Side-chain choices in a minibinder for a DUF2384 protein

The target is a DUF2384 domain-containing protein from the Bacteroidota/Chlorobiota group, possibly just one domain of it: MNYASWDLSTAAAKISKGLPLRILTDIQKRLELSNTELAEAISIPVRTLARRRNEKRLSPTESERAWRIARLIDRAAEVLGGEEKARKWMKGPNYALGNVSPIEMAKTEPGTEIVEQLLGQIEHGIPV

The starting binder has 64 residues: SRAEALLRLVERLDDEEFDAFLRRNYGEAYRRQRYLLGFDDSPEDPRDFREVMRFILIKKLRAA

A model of the two together, with the target as the first chain:
Amino acid sequence: MNYASWDLSTAAAKISKGLPLRILTDIQKRLELSNTELAEAISIPVRTLARRRNEKRLSPTESERAWRIARLIDRAAEVLGGEEKARKWMKGPNYALGNVSPIEMAKTEPGTEIVEQLLGQIEHGIPV
Amino acid sequence: SRAEALLRLVERLDDEEFDAFLRRNYGEAYRRQRYLLGFDDSPEDPRDFREVMRFILIKKLRAA
Repeated sequence: MNYASWDLSTAAAKISKGLPLRILTDIQKRLELSNTELAEAISIPVRTLARRRNEKRLSPTESERAWRIARLIDRAAEVLGGEEKARKWMKGPNYALGNVSPIEMAKTEPGTEIVEQLLGQIEHGIPV
Repeated sequence: SRAEALLRLVERLDDEEFDAFLRRNYGEAYRRQRYLLGFDDSPEDPRDFREVMRFILIKKLRAA
């Protein structure tokens, strides 16, 4: 997975064209989500998700939401040391977030920024 | 170098030794990281916390 490696101009261009459906499959597998949970994480109705499997690309709005989640998963795996650690952290209620999970926080852009800042604090929080 | 010496030491520590090392040498960071990772006073899985801390510390020592 390399969604976190996109610079902002590349991400903006790809999101504007619509991301391929593969990003949803990636998110669902990495976080072990049901279809209902996936639909909630990217804020689309379950029936819209079902319809998308017959299409090649997400809308730009759906793409931005999916990219935010996928980027956070990549960052969490990088900071925390693997996919299992990232999955548990992303899905679990977090006291530092007021007992809201990172994936729940990531439903909005400001919430995503809070999670990004938290991961940065974790990454740099041991003085060596 | 100092970082290389610490890295060699840390890589040899078992789980109990590493926990003691963290508490002795990084006590403030230990408590802060526990909070930021989302652990309250509930003991969900201290092995997960230790594994994450080991990963972060080793990564930083290798980069130093």

The target's site includes a stretch from Glu78 to Trp89, a loop around Tyr95, and a hydrophobic run from Leu118 through Ile122 and Ile126 to Val128. The binder meets it mainly with helices 3 and 4. All structures and outcomes here are computed, and none is a laboratory measurement. Each design alters the template, meaning the best binder so far, and is compared with it.

Is the F55H variant predicted to be a stronger binder than the template, or a weaker one? Neither; it binds equivalently in the model. Phe55, in the binder's helix 4, lies against the target's Val79, Leu80 and Gly81. Histidine gives up Val79 but hydrogen-bonds to the Glu78 backbone, plausibly an even trade. The template stays.

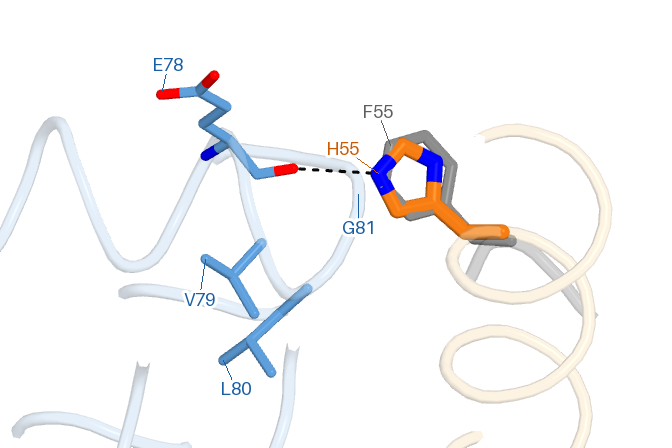
F55H beside target Glu78, Val79, Leu80 and Gly81, with the old side chain gray, the new one orange and the target blue. Dashes in these pictures mark polar contacts in a single prediction; some don't hold up in repeat predictions, and the text doesn't count them.

Does A29R weaken or strengthen predicted binding? Neither; it holds steady. Ala29 in helix 3 only grazes the target's Gly125 to Pro127. Arginine reaches Pro127, but the binder's Ile56 and Leu57 lose touch with Ile126, perhaps cancelling any benefit. Alanine remains.

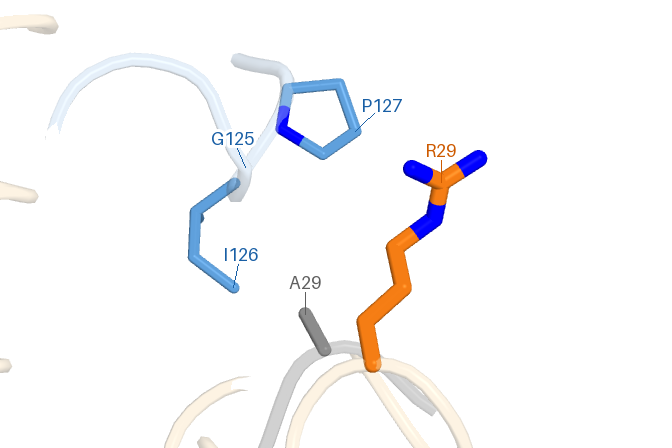
A29R beside target Gly125, Ile126 and Pro127.

Is the variant with Q33D and E51Q expected to outperform the template? No, it underperforms. Gln33 in helix 3 hydrogen-bonds to the backbone of target Ile122, and the shorter aspartate, which cannot donate that bond, loses both it and contact with Gly125. In helix 4, E51Q reduces a salt bridge with target Lys85 to a hydrogen bond. Either could be responsible, and neither is kept.

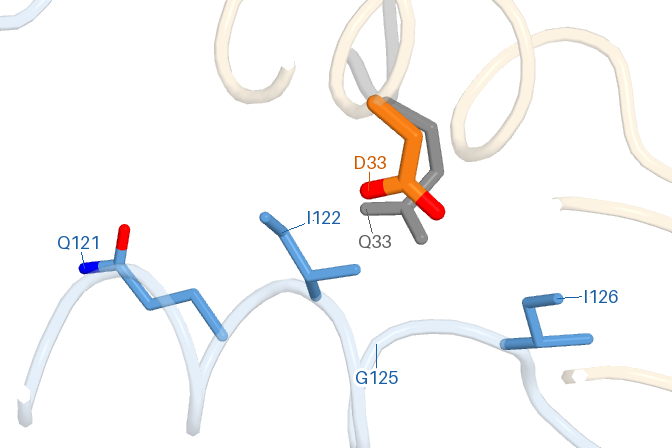
Q33D beside target Gln121, Ile122, Gly125 and Ile126.

What is the computed outcome of F55N? Impaired binding. Asparagine hydrogen-bonds to the backbone of target Val79 but loses all of phenylalanine's packing. A polar bond alone apparently cannot replace the ring.

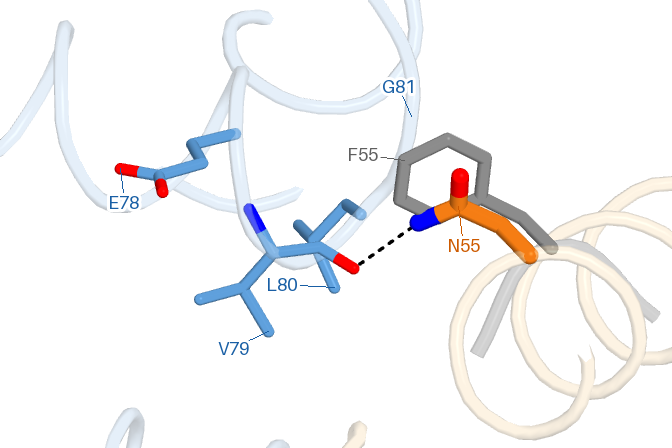
F55N beside target Glu78 through Gly81.

Is the F55L variant likely to gain or lose affinity? It is predicted to lose affinity. Leucine retains only Leu80 of phenylalanine's partners on the target. It is hydrophobic, but its branched shape probably covers this patch less well than a flat ring.

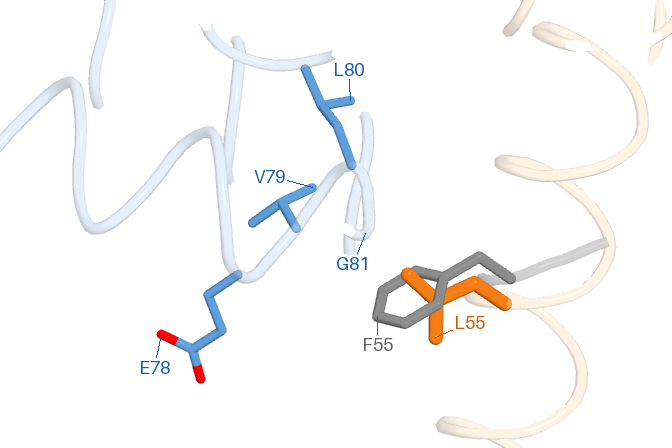
F55L beside target Glu78 through Gly81.

Does K59R give a stronger or a weaker binder in the model? Neither; the two are equivalent. Lys59 in helix 4 hydrogen-bonds to the backbone of target Glu78. Arginine keeps that bond and adds a salt bridge to the same residue, which may be worth little in competition with water. Lysine stays.

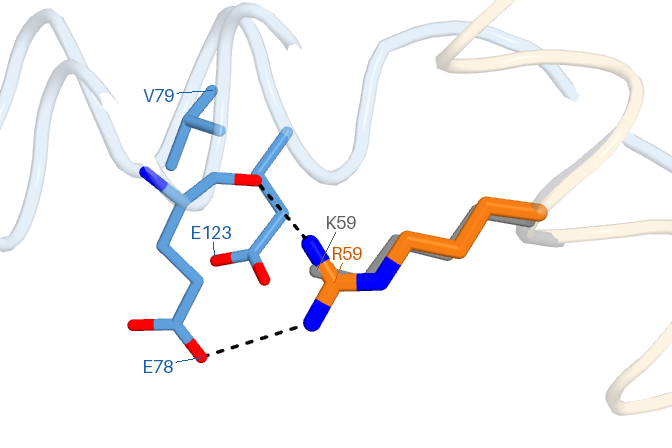
K59R beside target Glu78, Val79 and Glu123.

Is F55M expected to weaken or strengthen binding? It weakens it. Methionine touches the target's Leu80 and Gly81, as histidine does, but lacks histidine's hydrogen bond and does not recover Val79. A flexible chain seems a poor stand-in for a ring, so the template is unchanged.

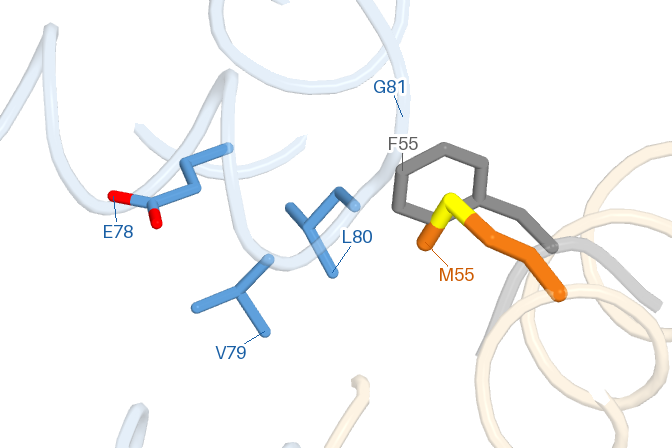
F55M beside target Glu78 through Gly81.

Does the K60A variant outperform the template in predicted binding? Yes, it does. Lys60 in helix 4 rests on the target's Ile126 and Val128. Alanine touches only Val128, while the neighbouring Lys59 gains a salt bridge to target Glu123. Removing a long, charged chain from a hydrophobic surface may let the helix settle better. This design becomes the template.

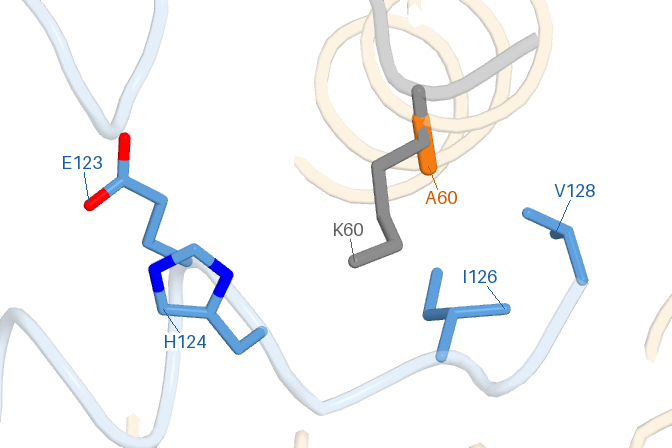
K60A beside target Glu123, His124, Ile126 and Val128.

What is the predicted outcome of D48E with K59M? Severely impaired binding. In helix 4, Asp48 pairs with the target's Lys85 and Lys88, while Lys59 engages Glu78 and Glu123. Neither replacement holds a lasting contact, even though glutamate preserves the charge. The binder shifts, and its Ile56 and Leu57 leave Ile126. These charged positions may anchor the helix, though their separate effects are unknown. Both substitutions are dropped.

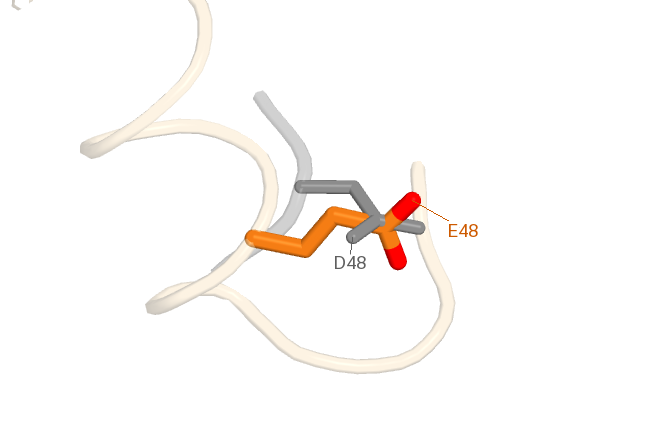
D48E, with the old binder laid onto the new pose and no target residue close enough to draw.

Is the F55E variant likely to gain or lose affinity? It is predicted to lose a great deal. Glutamate keeps only the Gly81 contact, and the binder's Asp48 and Lys59 lose their bridges to Lys85 and Glu123. A negative charge probably suits neither the hydrophobic patch nor the target's nearby Glu78.

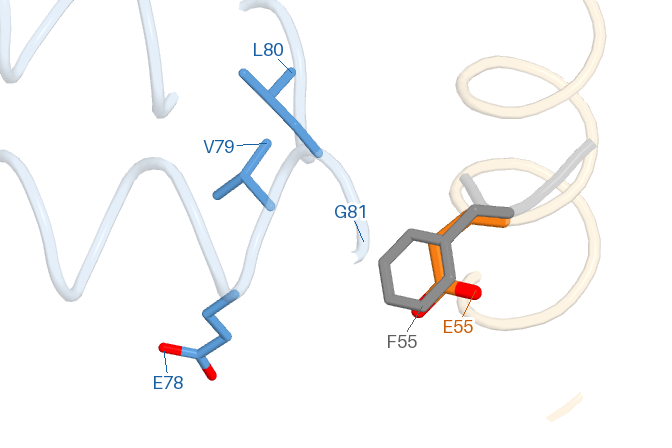
F55E beside target Glu78 through Gly81.

Is the Y26F variant modelled as a stronger or a weaker binder? Neither; it matches the template. Tyr26, in a binder loop, covers the target's Ile126, Pro127 and Val128. Phenylalanine loses only Pro127, suggesting that the hydroxyl adds little. Tyrosine remains.

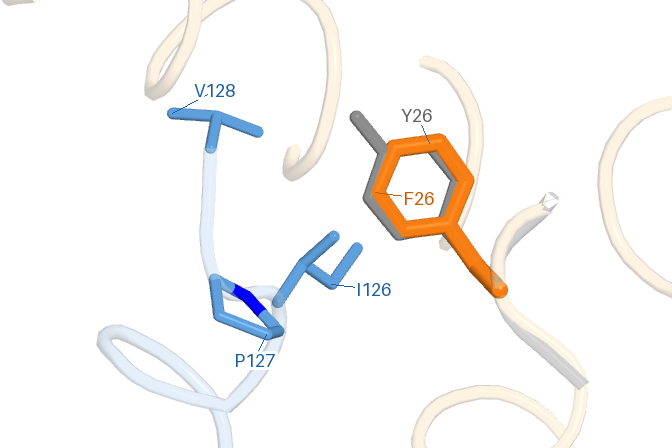
Y26F beside target Ile126, Pro127 and Val128.

Do Q33E and L37G together weaken or strengthen predicted binding? They weaken it. Both helix 3 positions normally touch target Ile122, with Gln33 bonding to its backbone and the Leu37 backbone bonding to Trp89. Glutamate makes no stable contact, and glycine merely brushes Trp89 and Asn94. Lost packing, lost bonds or glycine's loosening of the helix could each contribute. Neither substitution is carried forward.

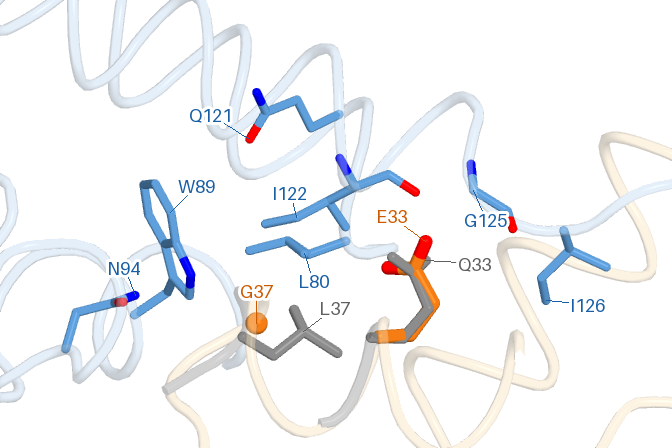
L37G and Q33E amid target Leu80, Trp89, Asn94, Gln121, Ile122, Gly125 and Ile126.

Is the variant with V52I and F55H expected to outperform the template? Yes, it outperforms. Ile52 in helix 4 meets the same target residues as valine, Leu80 and Lys85, and His55 again trades Val79 for a bond to the Glu78 backbone. The gain comes despite Asp48 losing its bridge to Lys85. F55H alone was neutral earlier, so isoleucine's extra carbon may improve the fit, but V52I is never tested by itself. Both enter the template.

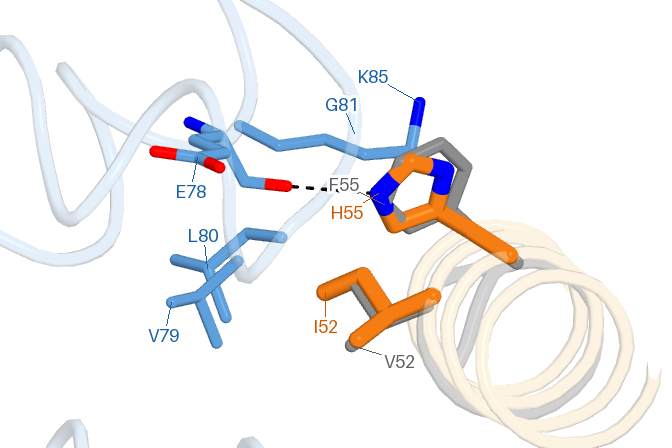
F55H and V52I beside target Glu78 through Gly81 and Lys85.

What is the computed outcome of I52S with K59R? Impaired binding. Serine still touches target Leu80 and bonds to its backbone, but loses Lys85. Arginine bridges to Glu78 and Glu123, yet also approaches the like-charged target Arg75. Since K59R was neutral on an earlier template, lost hydrophobic bulk at 52 is a reasonable suspect, although repulsion may contribute. The template stays.

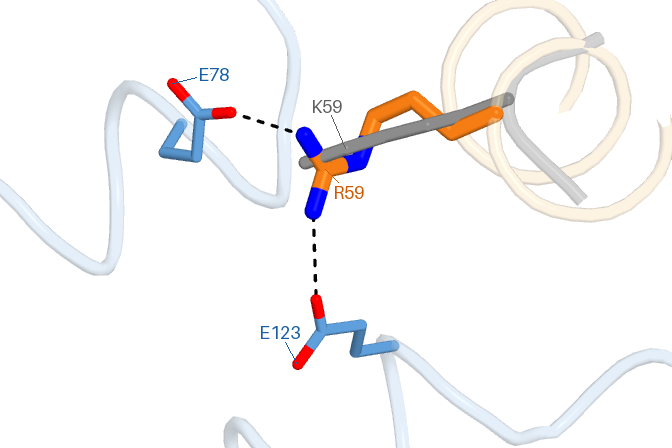
K59R beside target Glu78 and Glu123.

Is the variant with G38R and I56M likely to gain or lose affinity? It is predicted to lose heavily. Gly38, in a binder loop, skims target Asn94, whereas arginine lies against Tyr95. Methionine in helix 4 keeps isoleucine's contact with Ile126 and adds Ile122. These added contacts do not explain the loss; the loop may need glycine's flexibility, or position 56 a branched side chain. Both are discarded.

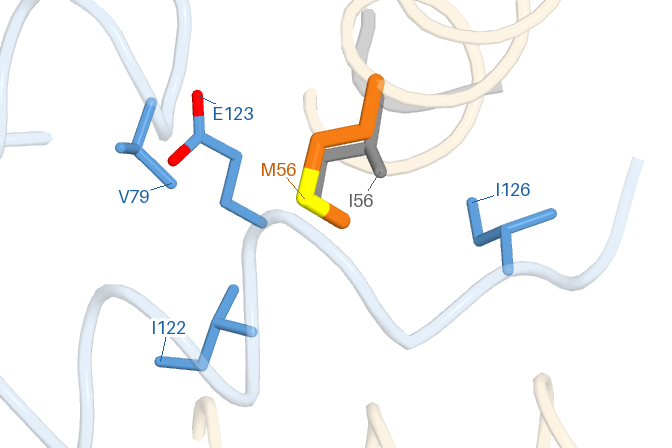
I56M beside target Val79, Ile122, Glu123 and Ile126.

Does P46M give a stronger or a weaker predicted binder? A stronger one. Neither proline nor methionine at this helix 4 position has a stable target contact, so the effect is presumably indirect. Replacing the rigid proline may let the neighbouring backbone adjust: the binder's Phe39 now leans on target Lys88, Asp45 forms a salt bridge with it, and the Leu37 backbone bonds to Asn94. P46M joins the template.

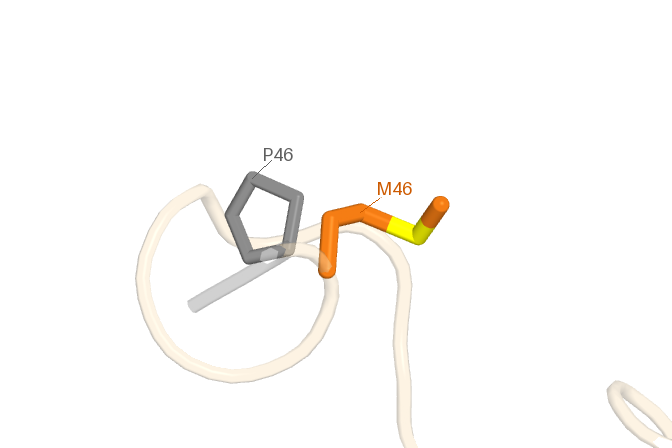
P46M, with no target residue close enough to draw.

Are F39E and M53L together expected to weaken or strengthen binding? They weaken it. Glutamate at loop position 39 loses phenylalanine's contact with target Lys88, while leucine in helix 4 touches Ile126 just as methionine does. The Asp45 bridge and the Leu37 bond to Asn94 also disappear, although binder Glu44 picks up Lys88. The contacts point toward F39E without isolating it, and neither substitution is kept.

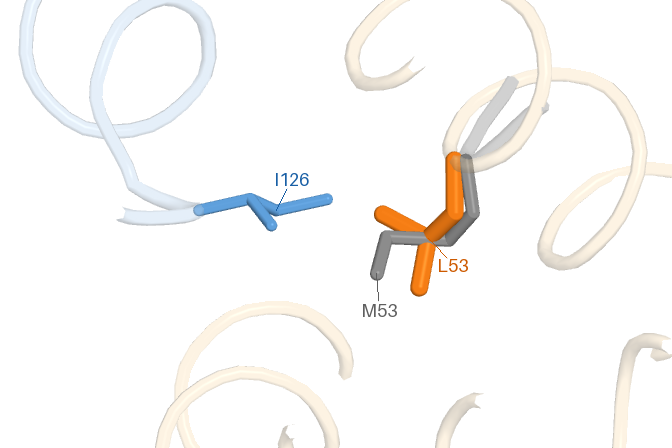
M53L beside target Ile126.

The best design overall carries P46M, V52I, F55H and K60A. It has a confidently modelled interface and is predicted to bind far better than the start: SRAEALLRLVERLDDEEFDAFLRRNYGEAYRRQRYLLGFDDSPEDMRDFREIMRHILIKALRAA

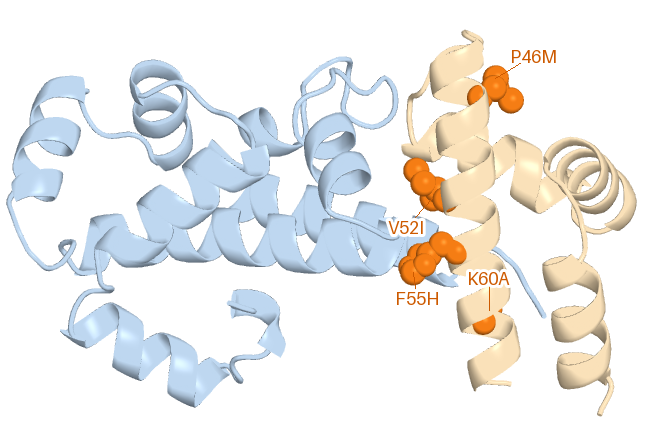
The final complex, with the target pale blue, the binder pale orange and the side chains that differ from the start as orange spheres.

The predictions favor hydrophobic cover for the target's Ile122, Ile126 and Val128, supplied by the binder's Leu36, Leu37, Met53, Ile56, Leu57 and Leu61, with tyrosine or phenylalanine at 26 and alanine rather than lysine at 60. Near target Leu80 they favor a branched hydrophobe at 52, apparently isoleucine, and a flat ring at 55, either phenylalanine or histidine. Asparagine, leucine, methionine and especially glutamate are best avoided at 55.

Around this core, the better models keep Gln33 bonded to the Ile122 backbone, acidic residues at 45, 48 and 51 facing the target's Lys85 and Lys88, and a positive residue at 59 facing Glu78 and Glu123. They also keep Gly38 and Phe39 and prefer methionine to proline at 46. Acids at 33 or 39, glycine at 37, serine at 52, and the pairs D48E with K59M and G38R with I56M all appear in weaker predicted binders, though the evidence against each comes only from combined substitutions.